Biochemist: An aspartate in a target loop stands out, with the binder's N-terminal segment gathered around it. The target is large ribosomal subunit protein bL28 from Rhodospirillales.

Target sequence: MSRRCQITGKGVLTGNNVSHANNKSRRRFLPNLQDYSLLSDILGQSIRLRVTNHGLRTIEHNGGLDSFLLTTPNRKLTEEAMVIKRRILQARNKKEAVTA

Starting minibinder: QPPLFSPYYRELRRAKRRAGGRLTALDLIRIMERRARRARGSRRRRLRRFIRRARAQKNYEDSPVLVPKRDYPPQ

Here is the predicted structure of the unmutated complex.
Amino acid sequence: MSRRCQITGKGVLTGNNVSHANNKSRRRFLPNLQDYSLLSDILGQSIRLRVTNHGLRTIEHNGGLDSFLLTTPNRKLTEEAMVIKRRILQARNKKEAVTA
Amino acid sequence: QPPLFSPYYRELRRAKRRAGGRLTALDLIRIMERRARRARGSRRRRLRRFIRRARAQKNYEDSPVLVPKRDYPPQ
């Protein structure tokens, strides 16, 4: 679904007050899913995801994608985010087993 | 194995400011290429692998990169 954050699943169009609703040619100017490259130190990769400004800001303040996913309850994450979280957990577990 | 990206977050934040508040994936690639030229051993191989993968992704180069405001803690 192109209208929701791939991290939190929150839509920015449903049921909220749109401050620019009186702009007729700009009625669809709403906040804002944007593709960002998000860095994962655990995976050693960048991951491109479509996120809202709120989701992006939360990840930024938590010190990155890895920290955010590992500290966020699964019920608050989309299926796409859960796949990434599982990859991170699996990679971390293999790293611990090898180095321990 | 030291983290691949977080040691460079301060440099990435500086580059973001110089670029007017937006760091693109192409900017990130250029920075990692410079670091790979100075790196040795496994760090160099990991950086080169990241760069090769990043350049192979369609539309990766124009995406803005999120640079965390806090240092990512080591594993």
């Amino acid at each position: 679904m192109s209208r929701r954050c791939q991290i939190t699943g929150k839509g920015v169009l449903t049921g909220n007050n749109v401050s620019h609703a009186n702009n007729k040619s700009r009625r669809r100017f709403l906040p804002n899913l944007q593709d960002y490259s998000l860095l994962s130190d655990i995976l050693g990769q960048s991951i491109r995801l479509r996120v809202t400004n709120h989701g992006l800001r939360t990840i930024e303040h938590n010190g990155g994608l890895d920290s955010f996913l590992l500290t966020t309850p699964n019920r608050k994450l989309t299926e796409e985010a859960m796949v990434i979280k599982r990859r991170i957990l699996q990679a971390r577990n293999k790293k611990e087993a090898v180095t321990a | 194995q030291p983290p691949l990206f977080s040691p460079y977050y301060r440099e990435l934040r500086r580059a973001k400011r110089r670029a007017g508040g937006r760091l693109t994936a192409l900017d990130l690639i250029r920075i990692m290429e410079r670091r790979a030229r100075r790196a040795r051993g496994s760090r160099r191989r990991r950086l080169r692998r990241f760069i090769r993968r990043a350049r192979a992704q369609k539309n990766y180069e124009d995406s803005p990169v999120l640079v965390p405001k806090r240092d990512y803690p080591p594993q």

How do they meet?

Structural biologist: The structures here are computed, so every effect on binding is a prediction rather than a measurement. That aspartate, Asp41, hydrogen-bonds to the backbone of binder Leu4, Phe5 and Ser6. Farther along, binder Pro64 and Leu66 pair backbone to backbone with Ser37 in a target strand, and the binder's tail runs past target Glu60.

Biochemist: Binder Leu12, in the first helix, only grazes target Leu39. Does L12V weaken the interaction?

Structural biologist: Yes, it is predicted to weaken greatly, and no reliable pose emerges. So slight a contact doesn't explain that. Valine suits helices less well and may disturb the binder's own structure.

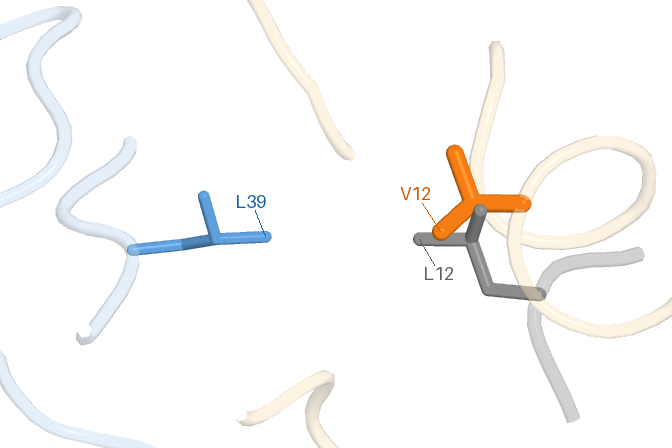
L12V beside target Leu39, with the old side chain gray, the new one orange and the target's residues blue. Dashes in these pictures mark polar contacts in a single prediction; the text goes by what most predictions agree on, which may be fewer bonds.

Biochemist: Binder Val65, in a loop, rests against target Leu39. V65T would impair recognition. True?

Structural biologist: True, predicted recognition is badly impaired, with no dependable placement. Threonine has nearly valine's shape, so the likely problem is a hydroxyl where a methyl meets a hydrophobic neighbor.

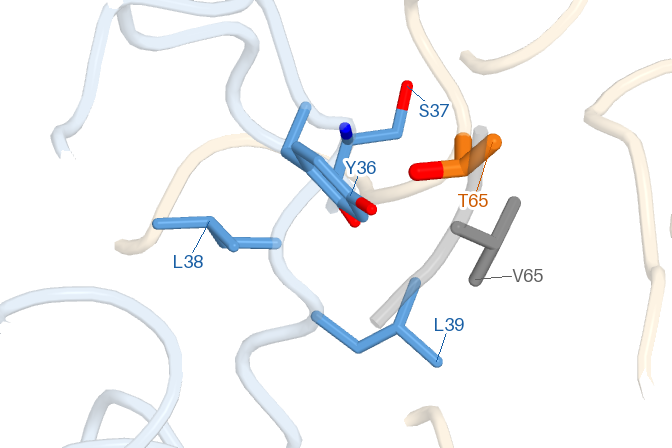
V65T laid onto the parent's pose, along target Tyr36 through Leu39.

Biochemist: Tyr9, in the binder's first helix, lightly touches target Leu39, Asp41 and Gly63. Does Y9S bring stronger binding?

Structural biologist: No, computed binding weakens sharply and the pose becomes uncertain. Those faint contacts offer little explanation, though the ring might support the binder's N-terminal segment in a way small serine cannot.

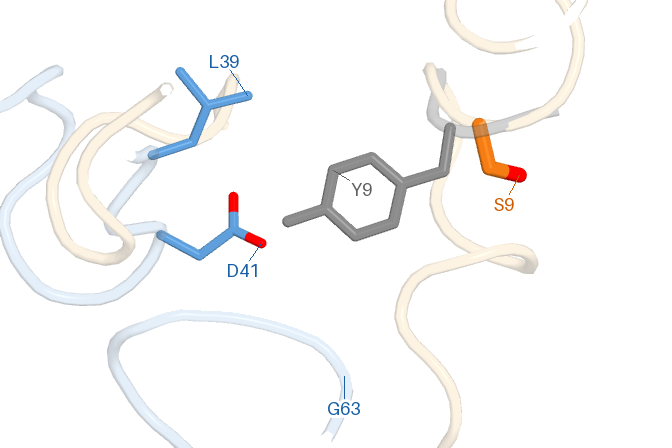
Y9S laid onto the parent's pose, near target Leu39, Asp41 and Gly63.

Biochemist: Binder loop residue Leu66 pairs with target Ser37 and nestles against Leu38, Leu56, Ile59 and Glu60. Is L66F expected to increase affinity?

Structural biologist: Yes, an increase is expected, and this becomes the parent, the design that takes subsequent edits. Phe66 keeps those contacts except Ile59. Binder Tyr72 gains a hydrogen bond to the target's Glu60 backbone, and binder Gln75 meets target Ser67. The larger ring probably fills the hydrophobic patch between strand and helix better.

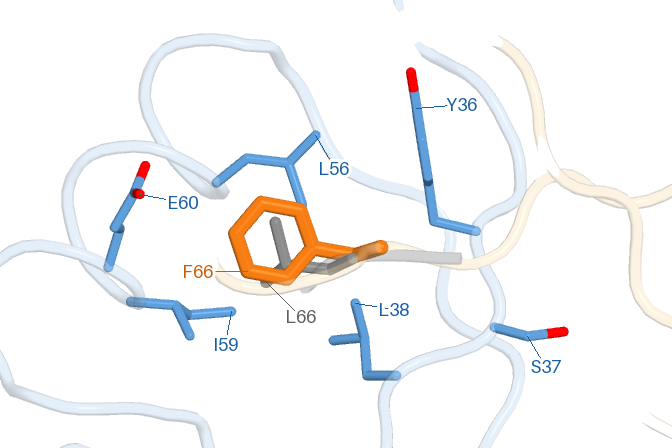
L66F among target Ser37, Leu38, Leu56, Ile59 and Glu60.

Biochemist: Back to binder Val65, against target Leu39. Evaluate V65D: better, worse or equivalent?

Structural biologist: A far worse binder in the prediction, with no convincing pose. Burying a carboxylate beside leucine would cost it its water, which fits the threonine result.

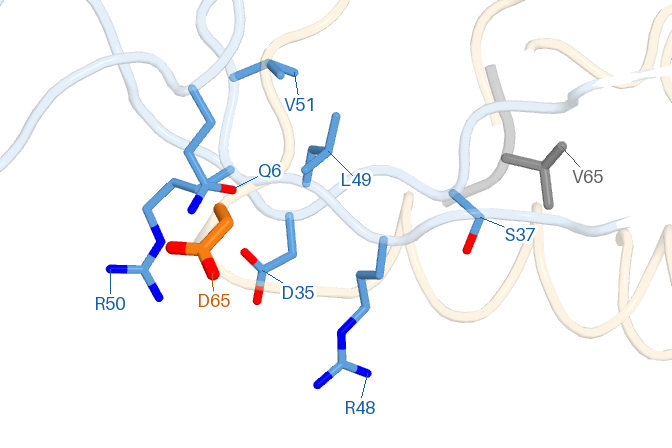
V65D laid onto the parent's pose, with target Asp35, Ser37 and Arg48.

Biochemist: Binder Asn59, in a loop, hydrogen-bonds through its backbone to target Arg48. Does N59W weaken the interaction?

Structural biologist: No, the modeled interaction is essentially unaffected, so the parent stays. Trp59 lies against Arg48 in place of that bond. Binder Val65 gains contact with target Ser37, while binder Ser63 loses a hydrogen bond to Arg48. The gains and losses plausibly cancel.

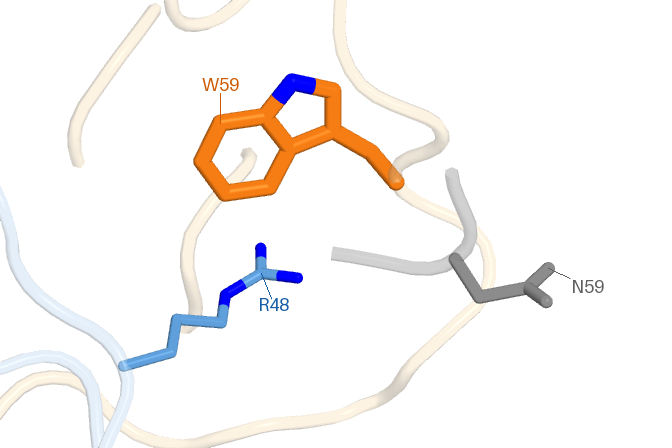
N59W beside target Arg48.

Biochemist: Binder loop residue Pro64 sits against target Tyr36 and pairs with Ser37. P64N would impair recognition. True?

Structural biologist: True, severe impairment is predicted, and the binder cannot be placed reliably. Proline restricts the backbone and offers tyrosine a nonpolar ring. Flexible, polar asparagine probably gives up both advantages.

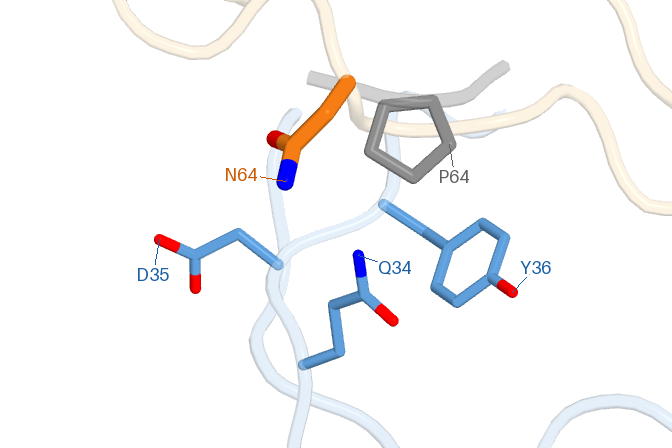
P64N laid onto the parent's pose, near target Gln34, Asp35 and Tyr36.

Biochemist: In this parent, binder loop residue Lys58 only brushes target Arg48. Does K58F bring stronger binding?

Structural biologist: No, predicted binding weakens. Phe58 meets target Leu39 and the pose shifts. Binder Pro3 gains contact with target Ile42, and binder Leu4 and Tyr9 add hydrogen bonds to Asp41, but binder Phe5 leaves target Ser40, Gly44 and Gln45. The new ring may draw the binder into a poorer overall fit.

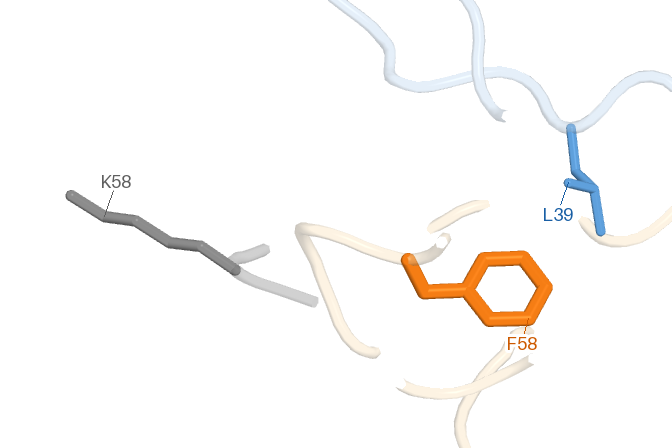
K58F beside target Leu39, with the parent laid onto the new pose.

Biochemist: Phe5, in the binder's N-terminal loop, covers target Leu39, Ser40, Asp41, Gly44 and Gln45, with a backbone hydrogen bond to Asp41. Is F5T expected to increase affinity?

Structural biologist: No; essentially no change is expected, and Phe5 stays. Thr5 keeps the Leu39 contact and the backbone bond, and its hydroxyl also bonds to Asp41. Binder Phe50 gains contact with target Gly44 and Ser46, and binder Arg53 bonds to the target's Leu43 backbone. Together these seem to offset the missing ring.

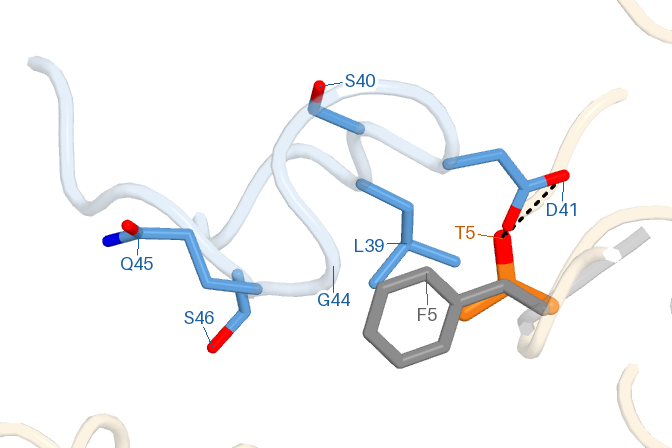
F5T with target Leu39, Ser40, Asp41, Gly44 and Gln45.

Biochemist: Next door, binder Leu4 bonds through its backbone to target Asp41 and leans on Gly44. Is L4F better, worse or equivalent?

Structural biologist: Equivalent, as computed, so it isn't kept. Phe4 retains both contacts and adds a backbone-to-backbone bond with Asp41. Binder Tyr9 also bonds to Asp41, but the binder's tail loses its Tyr72 bond to target Glu60 and its Gln75 contact with target Ser67, apparently an even trade.

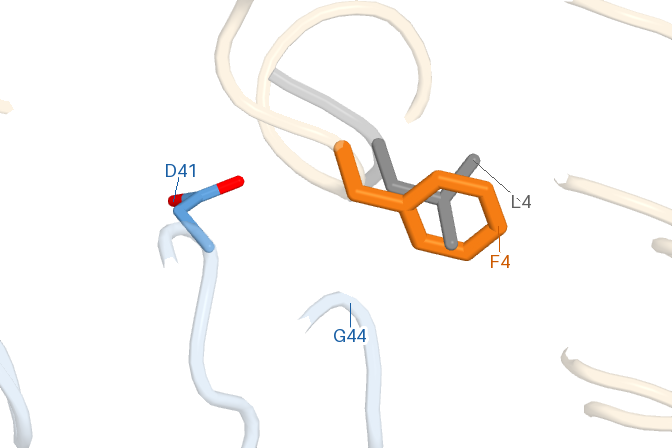
L4F beside target Asp41 and Gly44.

Biochemist: V65L keeps the binder hydrophobic where Val65 meets target Leu39. Does it weaken the interaction?

Structural biologist: Yes, the predicted loss is large, with no trustworthy pose. Taken with threonine and aspartate, this suggests that the position needs both nonpolar character and valine's compact, beta-branched shape, which suits an extended backbone.

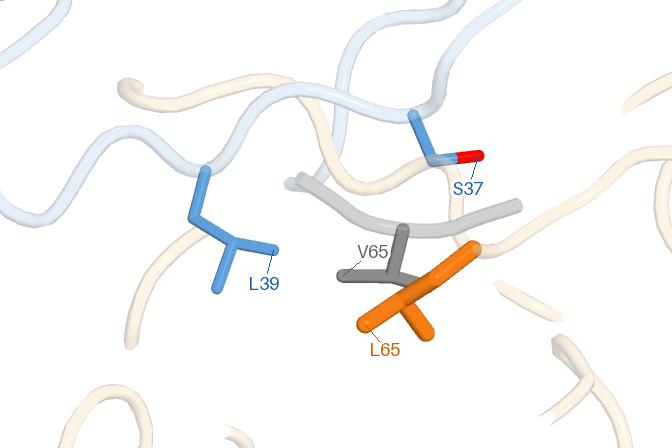
V65L laid onto the parent's pose, beside target Ser37 and Leu39.

Biochemist: Binder loop residue Ser63 hydrogen-bonds to target Arg48. S63T would impair recognition. True?

Structural biologist: Not true; recognition is predicted to improve, and S63T joins L66F in the parent. Thr63 exchanges that hydrogen bond for close contact with target Asp35, Tyr36, Ser37 and Arg48. Its extra methyl probably fills space against the strand, and its branching may steady the extended chain.

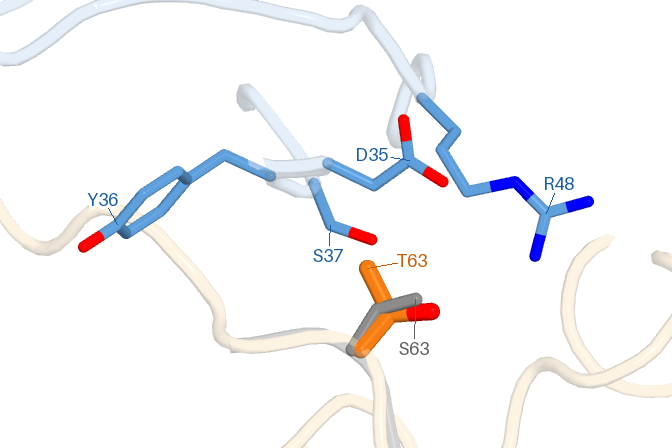
S63T among target Asp35, Tyr36, Ser37 and Arg48.

Biochemist: Binder Leu4 still bonds to target Asp41 and touches Gly44. Does L4H bring stronger binding than this parent's?

Structural biologist: No, modeled binding weakens greatly. His4 still touches Gly44, but its backbone bond to Asp41 disappears, as does binder Pro3's contact there. Since phenylalanine is tolerated, histidine's polarity is a likelier cause than its bulk.

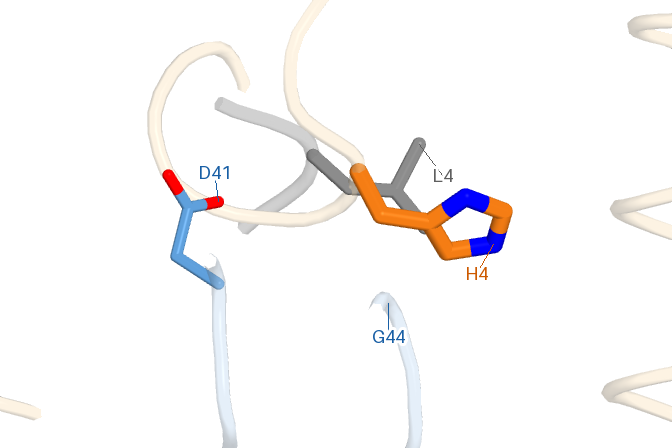
L4H beside target Asp41 and Gly44.

Biochemist: Binder loop residue Gln57 just skims target Ser46. Is Q57T expected to increase affinity?

Structural biologist: No; about the same affinity is expected, and the parent stands. Thr57 grazes target Arg48 instead, and binder Tyr60 gains a hydrogen bond to target Ser37. Both side chains at position 57 seem too peripheral to matter much.

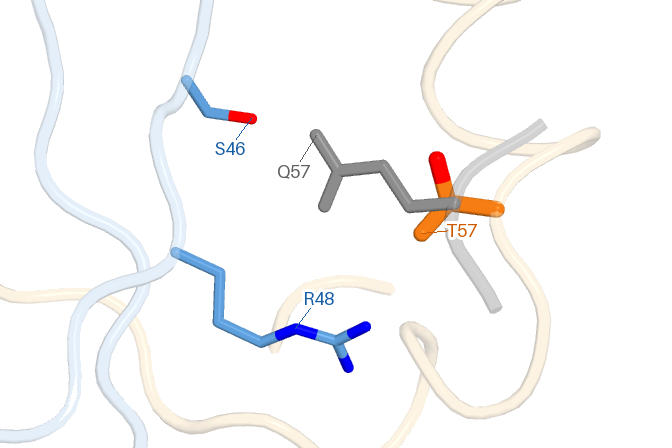
Q57T near target Ser46 and Arg48.

Biochemist: Return to binder Pro64, against target Tyr36 and paired with Ser37. Evaluate P64L: better, worse or equivalent?

Structural biologist: A worse binder by prediction, in a different pose. Leu64 contacts target Tyr36, Leu38 and Leu56 and pairs with the backbone of Ser37 and Leu39. Richer local contacts need not make a better complex. Leucine may supply proline's nonpolar surface without its restraint on the chain.

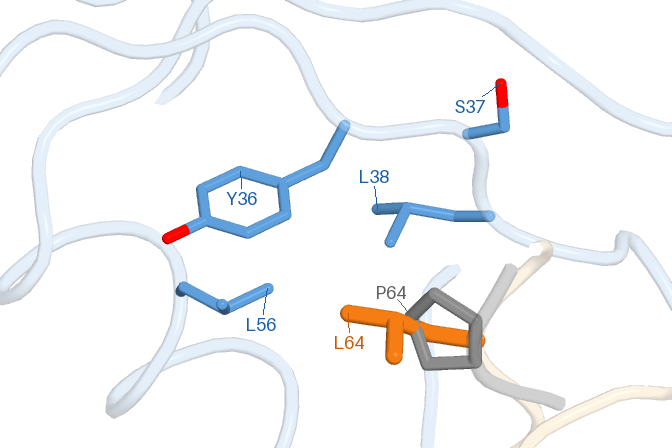
P64L with target Tyr36, Ser37, Leu38 and Leu56, the parent laid onto the new pose.

Biochemist: Tyr72, in the binder's tail, hydrogen-bonds to the target's Glu60 backbone and lies over Gly63. Does Y72V weaken the interaction?

Structural biologist: Yes, the computed interaction weakens. Val72 makes no lasting contact with the target, presumably because it lacks both tyrosine's reach and its hydroxyl.

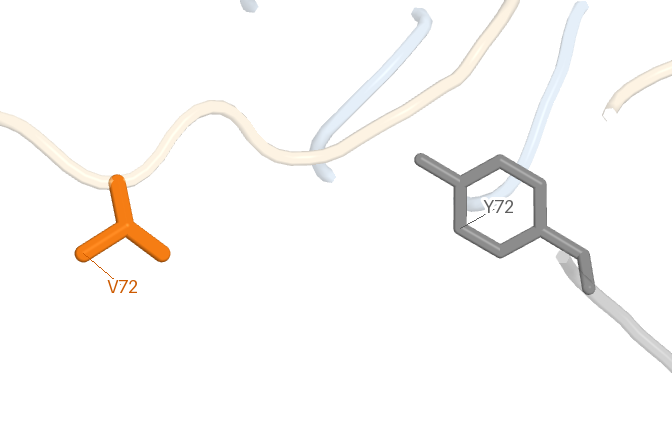
Y72V with the parent laid onto the new pose and no target residue close enough to draw.

Biochemist: P64H puts a different ring where binder Pro64 meets target Tyr36 and Ser37. It would impair recognition. True?

Structural biologist: True, predicted recognition suffers heavily, and no clear pose results. Histidine's ring does not lock the backbone. Both polar replacements cost more than leucine, suggesting that rigidity and nonpolar surface each contribute.

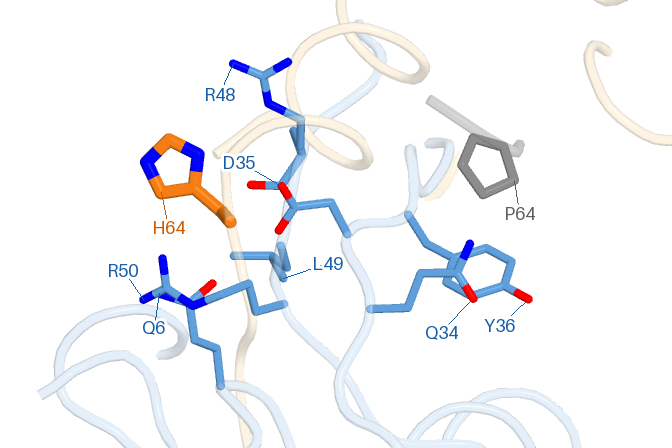
P64H laid onto the parent's pose, with target Gln34, Asp35, Tyr36 and Arg48.

Biochemist: Arg70, in the binder's tail, has only a glancing contact with target Glu60. Does R70K bring stronger binding?

Structural biologist: No; predicted binding roughly matches the parent's, so Arg70 stays. Lys70 touches Glu60 just as lightly, while binder Tyr72 gains a hydrogen bond to that glutamate. Keeping the charge at a marginal contact probably changes little.

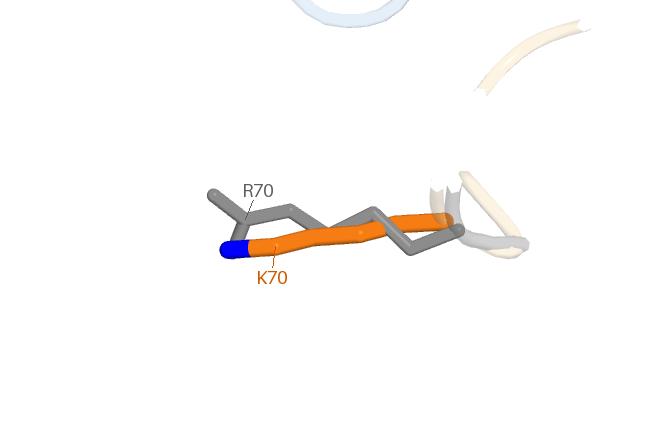
R70K, with no target residue close enough to draw.

Biochemist: Which design comes out best across the trials?

Structural biologist: The one carrying S63T and L66F. It is predicted to bind far better than the start, and its interface is modeled with confidence.

Final sequence: QPPLFSPYYRELRRAKRRAGGRLTALDLIRIMERRARRARGSRRRRLRRFIRRARAQKNYEDTPVFVPKRDYPPQ

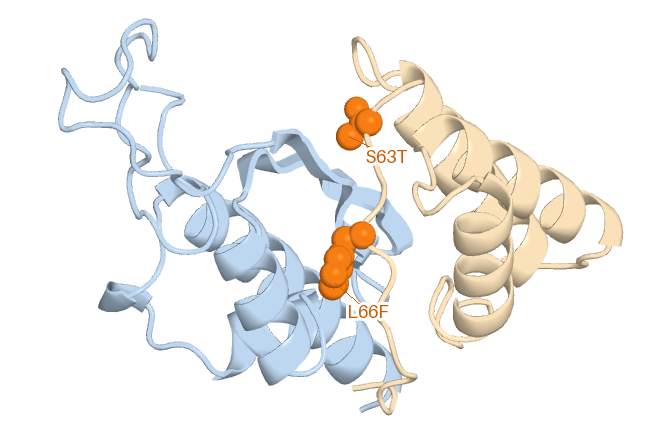
The whole final complex, target pale blue and binder pale orange, with the S63T and L66F side chains as orange spheres.

Biochemist: So what does this target want from a binder?

Structural biologist: The predictions favor a closely fitted stretch at binder positions 63 to 66, paired with the target strand at Ser37. That means threonine at 63 against the strand and target Arg48, rigid proline at 64 against target Tyr36, compact, nonpolar valine at 65 against target Leu39, and phenylalanine at 66 over target Leu38 and Leu56.

They also favor backbone hydrogen bonds from binder positions 4 to 6 to target Asp41, with hydrophobic leucine or phenylalanine at 4 and either phenylalanine or threonine at 5. Binder Tyr72 is worth keeping for its reach to target Glu60, as are binder Tyr9 and Leu12 despite their faint contacts. Binder positions 57, 59 and 70 tolerate the replacements tried.

In the binder, the predictions argue against polar or longer side chains at 65, replacing Pro64, histidine at 4, phenylalanine at 58, and shortening the side chains at 9, 12 or 72.